# Fitting a minibinder to a greasy, arginine-rich surface

A site that mixes hydrophobic side chains with arginines poses a chemical problem: a binder must cover the greasy surface while leaving charged groups access to water or polar partners. The target here, the small subunit of 3-isopropylmalate dehydratase from Pollutimonas bauzanensis, offers such a site.

Target sequence: MTRLGDSISGDTILPSRHSFLPGPEMAEQVLSELGAEVNRRVRQRPILCAGPAFGYGTGRESPARALAAAGVKALIGGPFARMFYRNAINNGILVVEAPDVYADVEEGSYLRILLADGRIEGLARNWRFAPIPDFVLDVLRAGGLIGYARQRPELLRQGGS

Starting minibinder, 63 residues: GPFPFKEWLKGMEELLIELFKSLSEYGFADLVNFFIKLFDIKDEEDKKALTSYLKKYYDKANQ

Predicted starting complex, target first:
């Protein structure tokens, strides 16, 4: 996994000037404010660990979309900024509030997320996290909220009779 | 117990607008029903509150 720092703003994740880039180009810019090496690691690794307030300072959806475009599948740590948290899930990124994991891990650590058990496993230790609501799990499995709605057209039909 | 949909939907305004544009083949009532079923909302006052909240962003999505 890639270990990031504390208080990384939404604008640091993706500057607003990049909000309209196509996905592949957006992935090339995500977290590049922290250096080209950070962008490269993020694009190669599906799990990020981040400190408090990751994503703060903006309600823009594009920082989360950029992380998804880069191949990020999970964020661990937090607490995460509220609007970023929801934007990440709605783009198919698992977000796990686990500040104790972030405090304990180092860059490149092995982690496995056991969603059903509410656990994160490392090589020498385990951590627990709060249960994820079933709605959130369903949205994540569909790759985001829009994908979920399209896969479930029965939820869009009214009892027409 | 009931999912706290008001807390969950807070801050999702841009994504709601994008969702309504992406699902433009559906009417507003169908889109409200989607969220009612997704959140398993049973209380009629909660359904009214959801409807009012979503209408604001549905109107923005349709200009």
């Amino acid at each position: 996994m890639t270990r990031l720092g504390d208080s990384i703003s939404g604008d640091t994740i993706l500057p607003s000037r990049h909000s309209f880039l196509p996905g592949p180009e957006m992935a090339e810019q995500v977290l590049s404010e922290l250096g080209a090496e950070v962008n490269r690691r993020v694009r190669q690794r599906p799990i990020l660990c981040a400190g408090p307030a990751f994503g703060y300072g903006t309600g823009r959806e594009s920082p989360a979309r950029a992380l998804a475009a880069a191949g990020v599948k999970a964020l661990i740590g937090g607490p995460f900024a509220r609007m970023f948290y929801r934007n990440a899930i709605n783009n198919g990124i698992l977000v796990v509030e686990a500040p104790d994991v972030y405090a304990d891990v180092e860059e490149g650590s092995y982690l496995r997320i056991l969603l059903a058990d509410g656990r994160i496993e490392g090589l020498a230790r385990n951590w627990r996290f709060a249960p994820i609501p079933d709605f959130v799990l369903d949205v994540l499995r569909a790759g985001g909220l829009i994908g979920y709605a399209r896969q479930r057209p029965e939820l869009l039909r009214q009892g027409g009779s | 117990g009931p999912f706290p949909f008001k807390e969950w939907l807070k801050g999702m305004e841009e994504l709601l607008i994008e969702l309504f544009k992406s699902l433009s083949e559906y009417g507003f009532a169908d889109l409200v029903n989607f969220f009612i079923k997704l959140f398993d909302i049973k209380d009629e006052e909660d359904k009214k509150a959801l409807t009012s909240y979503l209408k604001k962003y549905y109107d923005k999505a349709n200009q």

All structures and binding outcomes here come from computation rather than measurement. Each candidate carries edits to the parent, the best binder design so far.

## Candidate 1

Q: What does D to L at position 30 do?

A: The candidate is expected to be a weaker binder and is dropped. In the parent's third helix, D30 rests against target L156. Leucine might seem a natural partner, but the new complex cannot be modelled reliably, leaving the cause unclear.

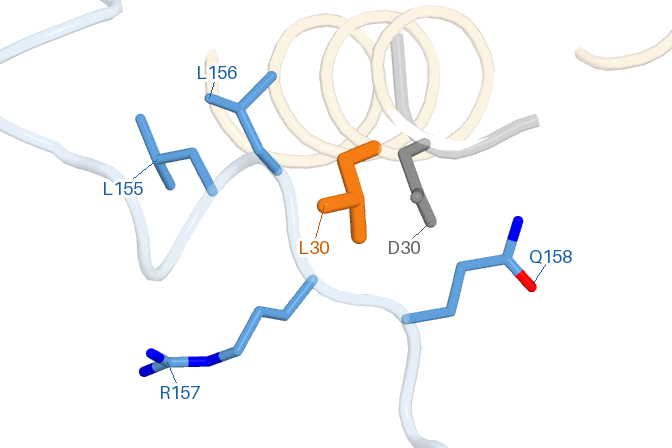
D (gray) to L (orange) at position 30, overlaid on the parent's pose, with target L155, L156, R157 and Q158 in blue. Here and below, any dashes link polar atoms that lie close in one sampled model; some don't hold up in repeat predictions, and the text doesn't count them.

## Candidate 2

Q: What about E to A at position 7, G to T at 11 and D to E at 30?

A: Predicted binding is about the same, so the parent stays. Binder T11 gains packing against target M83, while position 7 loses its backbone hydrogen bond to target R86, perhaps an even trade. Binder E30 still meets target L156.

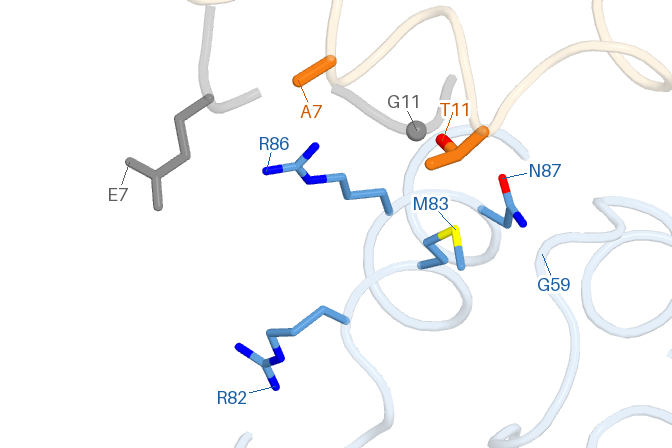
G to T at position 11 and E to A at 7, near target M83 and R86.

## Candidate 3

Q: How do L to F at positions 15 and 19 and S to A at 22 fare?

A: This is expected to be a stronger binder and becomes the parent. Along the binder's second helix, F15 keeps target N90 and adds E61, L145 and I146, while F19 adds target A149. Binder A22 gains target I146 and retains its backbone hydrogen bond to R150. Together, the edits probably cover the hydrophobic surface more fully.

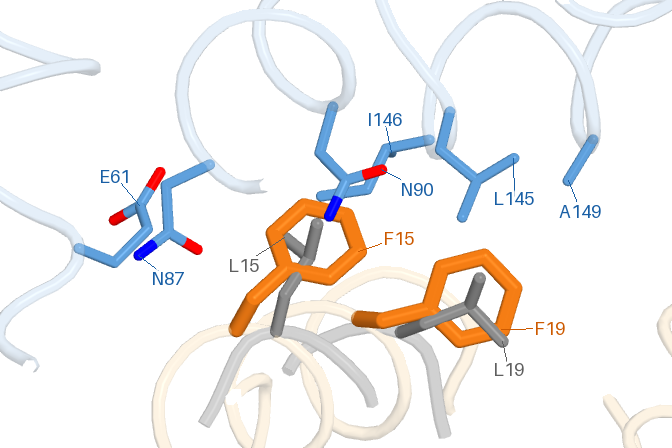
L to F at positions 15 and 19, with target E61, N90, L145, I146 and A149.

## Candidate 4

Q: What follows from F to H at position 19, L to M at 31 and F to I at 34?

A: A much weaker binder is expected, and the edits are discarded. No dependable binding arrangement emerges. The parent's F19 and F34 both lie against target L145 and A149, so polar histidine and smaller isoleucine may undermine a shared hydrophobic cluster.

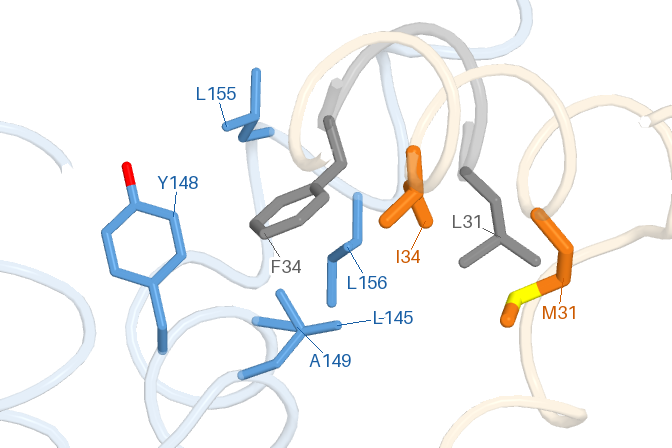
F to I at position 34 and L to M at 31, near target Y148, L155 and L156.

## Candidate 5

Q: What comes of F to I at position 3, K to L at 10 and M to L at 12?

A: The result is expected to be a much stronger binder, and all three loop edits carry forward. Binder I3 keeps target F135 and adds P133. Replacing binder K10 removes a positive charge near target R82, plausibly easing repulsion. Where binder M12 only grazed target N90, L12 nestles against target M83 and R86. Binder W8 also gains packing with target Y85 and a hydrogen bond to N90.

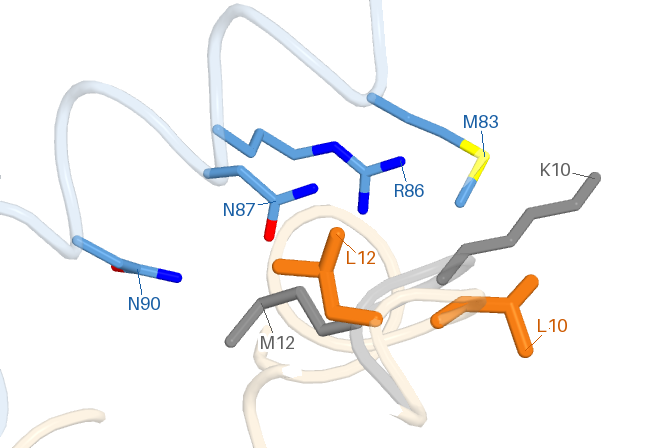
M to L at position 12 and K to L at 10, with target M83, R86 and N90.

## Candidate 6

Q: What happens with A to V at position 22, D to P at 30 and N to F at 33?

A: Binding is expected to be weaker, so the parent stands. Binder V22 loses the backbone hydrogen bond to target R150, and binder F33 exchanges hydrogen bonds to the backbone of target L155 and R157 for packing. Proline still contacts target L156 but may strain the binder's helix. No single edit can be blamed.

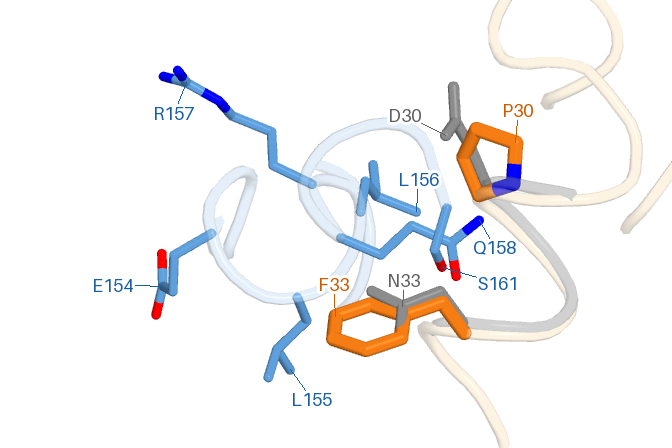
N to F at position 33 and D to P at 30, beside target L155 through Q158.

## Candidate 7

Q: And E to Q at position 18, L to M at 23 and N to L at 33?

A: Expected binding hardly changes, and the edits are not kept. Position 33 again loses its hydrogen bonds, instead lying against target R157 and Q158. Binder Q18 settles against target R65 and binder M23 adds target A149, which may compensate.

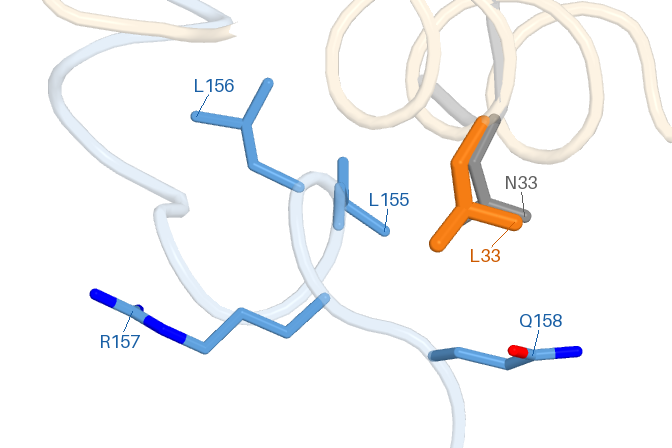
N to L at position 33, beside target L155, R157 and Q158.

## Candidate 8

Q: What is the effect of G to K at position 1, E to M at 18 and F to A at 19?

A: This candidate is expected to be a much weaker binder and is set aside. Binder A19 retains target I146 but loses L145 and A149. Binder M18 gains target I146, and position 1 remains unengaged, so the missing ring is the likeliest cause.

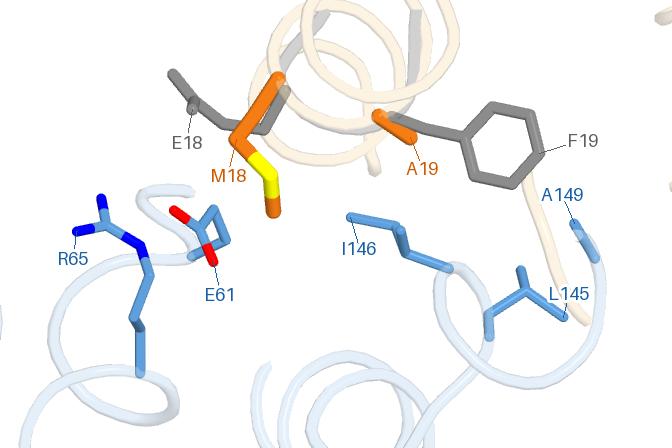
F to A at position 19 and E to M at 18, with target L145, I146 and A149.

## Candidate 9

Q: How about E to M at position 14 and A to E at 29?

A: The pair is expected to give a much weaker binder and is dropped. The parent's E14 lies against target R60 and hydrogen-bonds to the backbone of target E61. Methionine gives up both and contacts target F20, while binder W8 and L10 lose backbone hydrogen bonds to target R86. Position 29 only brushes target Q158 either way, which points toward position 14.

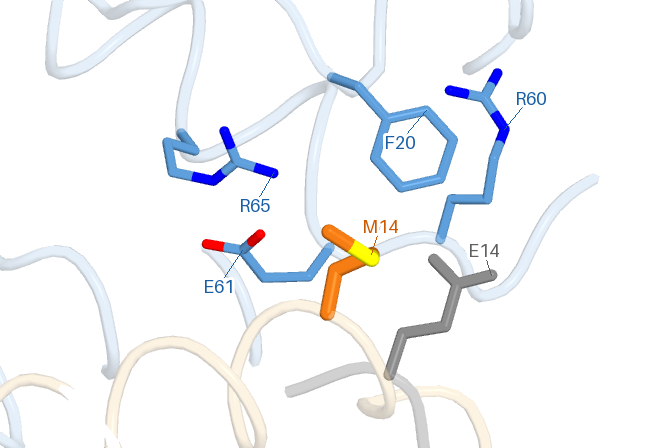
E to M at position 14, with target F20, R60 and E61.

## Candidate 10

Q: What do W to F at position 8 and L to Y at 12 do?

A: They are expected to make a much weaker binder, so neither stays. The candidate cannot be placed reliably on the target. The parent's W8 spans target Y85, R86, I89, N90, F135 and V136. Phenylalanine is smaller and lacks tryptophan's hydrogen-bond donor, while tyrosine may crowd target M83 and R86.

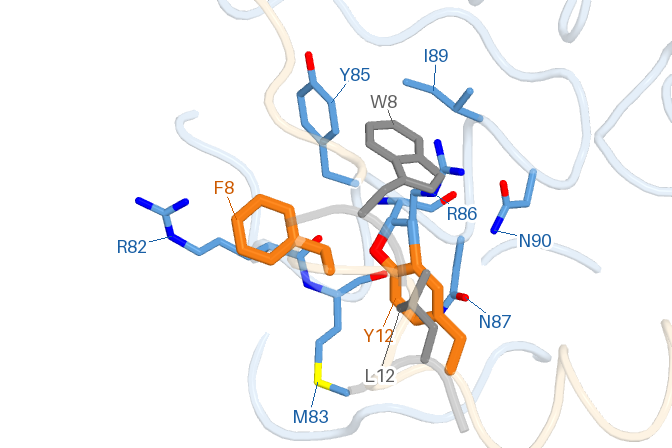
W to F at position 8 and L to Y at 12, near target M83, Y85, R86 and N90.

## Candidate 11

Q: Where do G to H at position 1, E to N at 14 and Y to V at 26 lead?

A: Predicted binding is much weaker, and the parent remains. The binder's shorter, neutral N14 only skims target R60 and E61, losing the hydrogen bond. Binder V26 loses tyrosine's contact with target L156, and position 1 stays free. Either loss could matter.

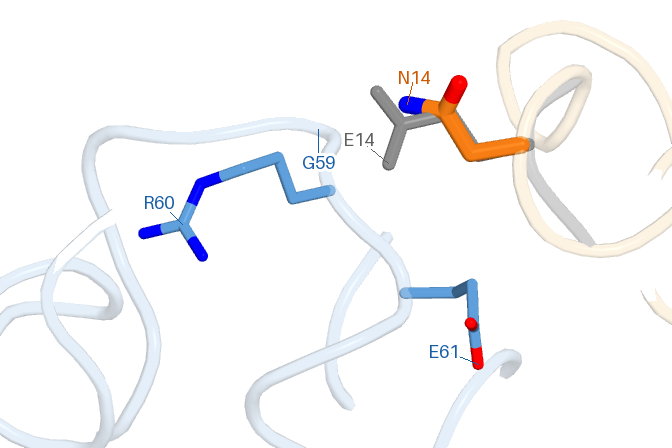
E to N at position 14, near target G59, R60 and E61.

## Candidate 12

Q: What does S to G at position 24 do?

A: An about equally strong binder is expected, so serine stays. Neither residue makes lasting contact with the target from this loop.

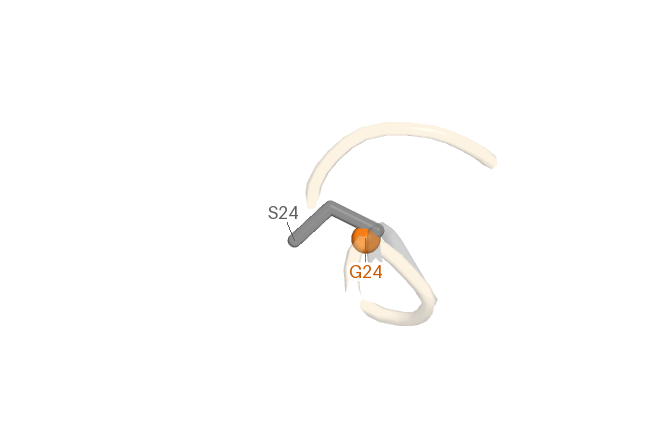
S to G at position 24, with no target residue near enough to draw.

## Candidate 13

Q: How do F to A at position 15 and L to F at 38 fare?

A: The candidate is expected to be a much weaker binder and is discarded. Binder F38 adds target V139 and L145, but binder A15 loses target N90 and L145. Binder W8 also loses its hydrogen bond to target N90, suggesting that the ring at 15 may support neighbouring contacts.

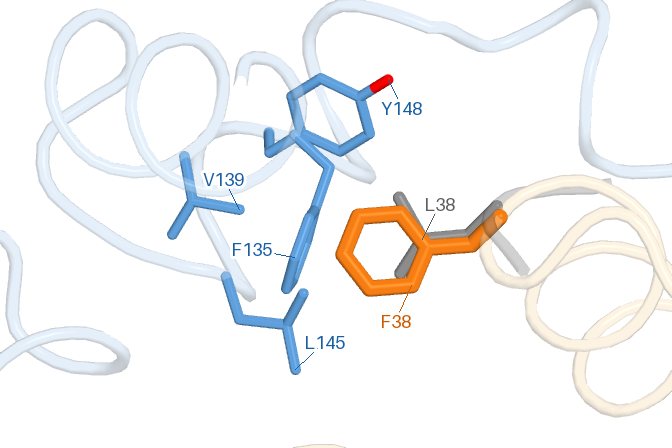
L to F at position 38, with target F135, V139, L145 and Y148.

## Candidate 14

Q: What about L to R at position 9, L to F at 12 and E to L at 14?

A: Much weaker binding is expected, and the parent stays. Without a trustworthy modelled complex, explanations are tentative: binder R9 could repel target R86, a ring at 12 may fit poorly, and leucine at 14 cannot supply glutamate's hydrogen bond.

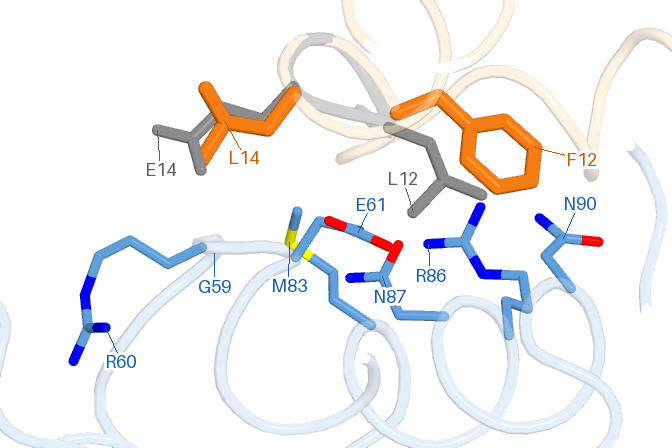
L to F at position 12 and E to L at 14, overlaid on the parent's pose near target R60, E61, M83 and R86.

## Candidate 15

Q: What follows from G to H at position 1 and L to E at both 10 and 12?

A: This is expected to be a much weaker binder and is not kept. Binder E12 forms a salt bridge with target R86 but gives up packing against M83. Binder E10 keeps its backbone hydrogen bond, and H1 merely grazes target P133. The salt bridge probably cannot repay the lost packing and the cost of drawing charges out of water.

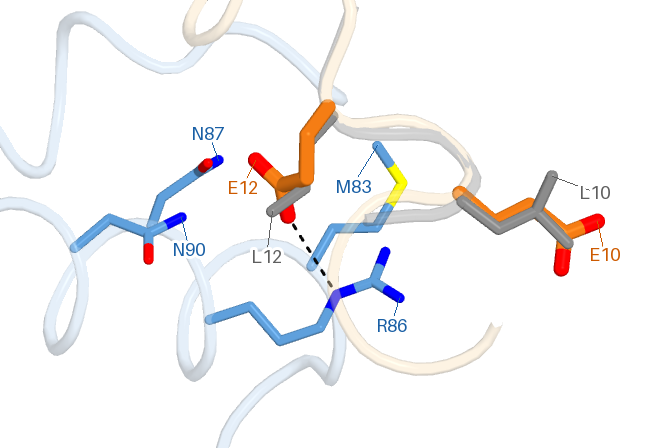
L to E at positions 10 and 12, near target M83 and R86.

## Candidate 16

Q: What does P to S at position 4 do?

A: A stronger binder is expected, making this the new parent. Neither residue steadily contacts the target, and binder E7 loses a backbone hydrogen bond to target R86, so the contacts do not explain the gain.

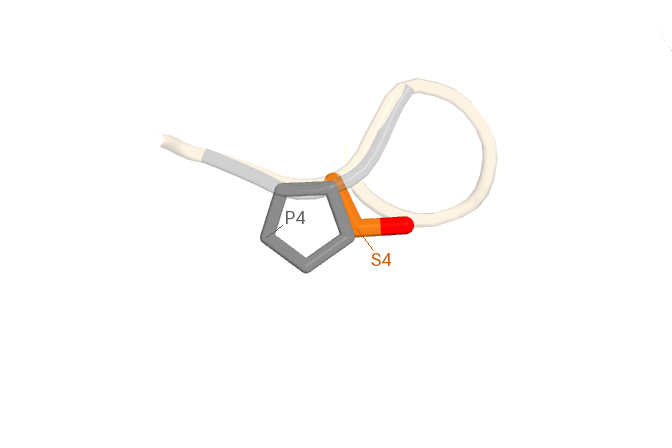
P to S at position 4, with no target residue near enough to draw.

## Candidate 17

Q: What happens with I to F at position 3, restoring the starting residue?

A: The reversal is expected to give a much weaker binder, so isoleucine stays. The ring keeps target F135 and adds V136, but binder W8 loses target F135, binder L12 loses target M83, and binder E18 loses a salt bridge to target R65. Extra bulk here seems to unsettle the wider interface.

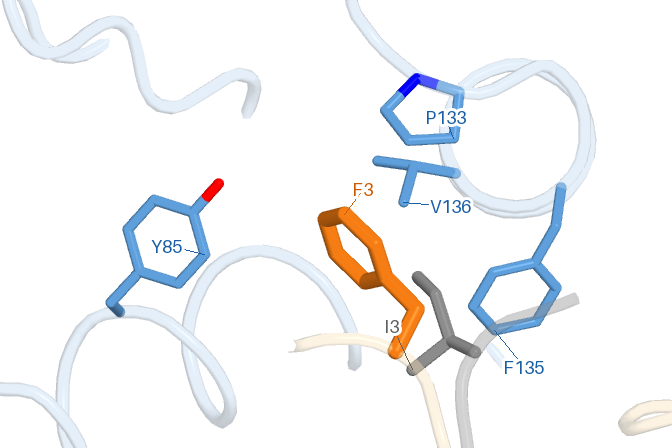
I to F at position 3, with target Y85, P133, F135 and V136.

## Candidate 18

Q: What comes of L to V at position 12, F to Y at 19 and F to A at 34?

A: Binding is expected to be much weaker, and the edits are dropped. The binder shifts on the target. Its V12 loses target M83, its Y19 keeps only target A149, and its A34 scarcely reaches the patch around target Y148 that phenylalanine covered. Lost hydrophobic packing is the likely common thread.

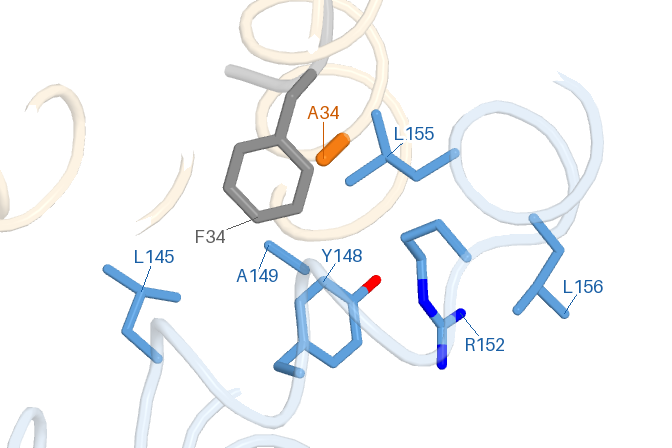
F to A at position 34, with target L145, Y148, A149, L155 and L156.

## Candidate 19

Q: How about D to S at position 30 and T to S at 51?

A: This candidate is expected to be a stronger binder, and both edits are kept. Where binder D30 rested against target L156, S30 hydrogen-bonds to that residue's backbone. Position 51 has no lasting target contact either way, so the new bond is the likelier cause, though neither edit is tested alone.

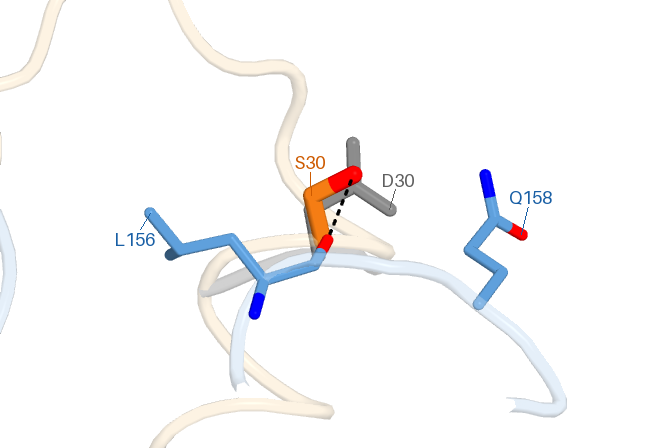
D to S at position 30, beside target L156 and Q158.

## What this target wants

Candidate 19 is the best design overall and is expected to be a much stronger binder than the start. It carries the new residues I3, S4, L10, L12, F15, F19, A22, S30 and S51.

Final sequence: GPISFKEWLLGLEEFLIEFFKALSEYGFASLVNFFIKLFDIKDEEDKKALSSYLKKYYDKANQ

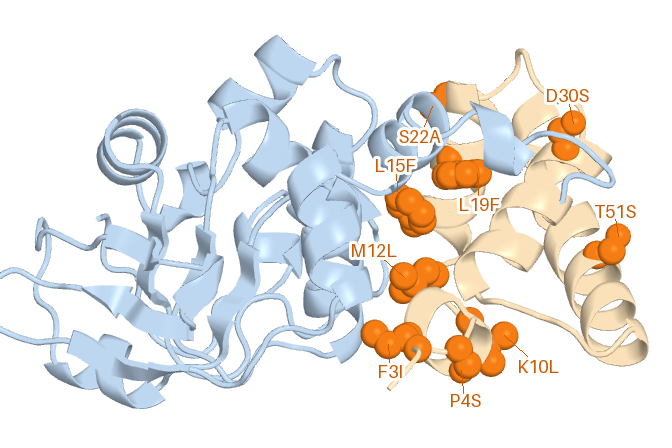
The final complex, with the target pale blue, the binder pale orange and side chains that differ from the start as orange spheres.

The predictions favor an aromatic centre on the binder: W8 against target Y85, I89, N90 and F135, and F15, F19 and F34 around target L145. Beside it, they favor aliphatic side chains, with binder I3 on target F135, binder L12 on target M83 and R86, and an uncharged L10. Small binder A22 suits the approach to target I146.

Polar residues are favored where they reach the target's backbone, as binder E14 does at target E61 and binder S30 at target L156. Binder N33's hydrogen bonds appear more negotiable, and S4 is favored for reasons the contacts leave open.

The predictions discourage shrinking the central rings, adding polarity at 19, replacing glutamate at 14, placing leucine at 30, or putting a ring at 3 or a ring or charge at 12. Most of these preferences are inferred from combined edits, and only those for I3, for S4 and against L30 rest on an edit made alone.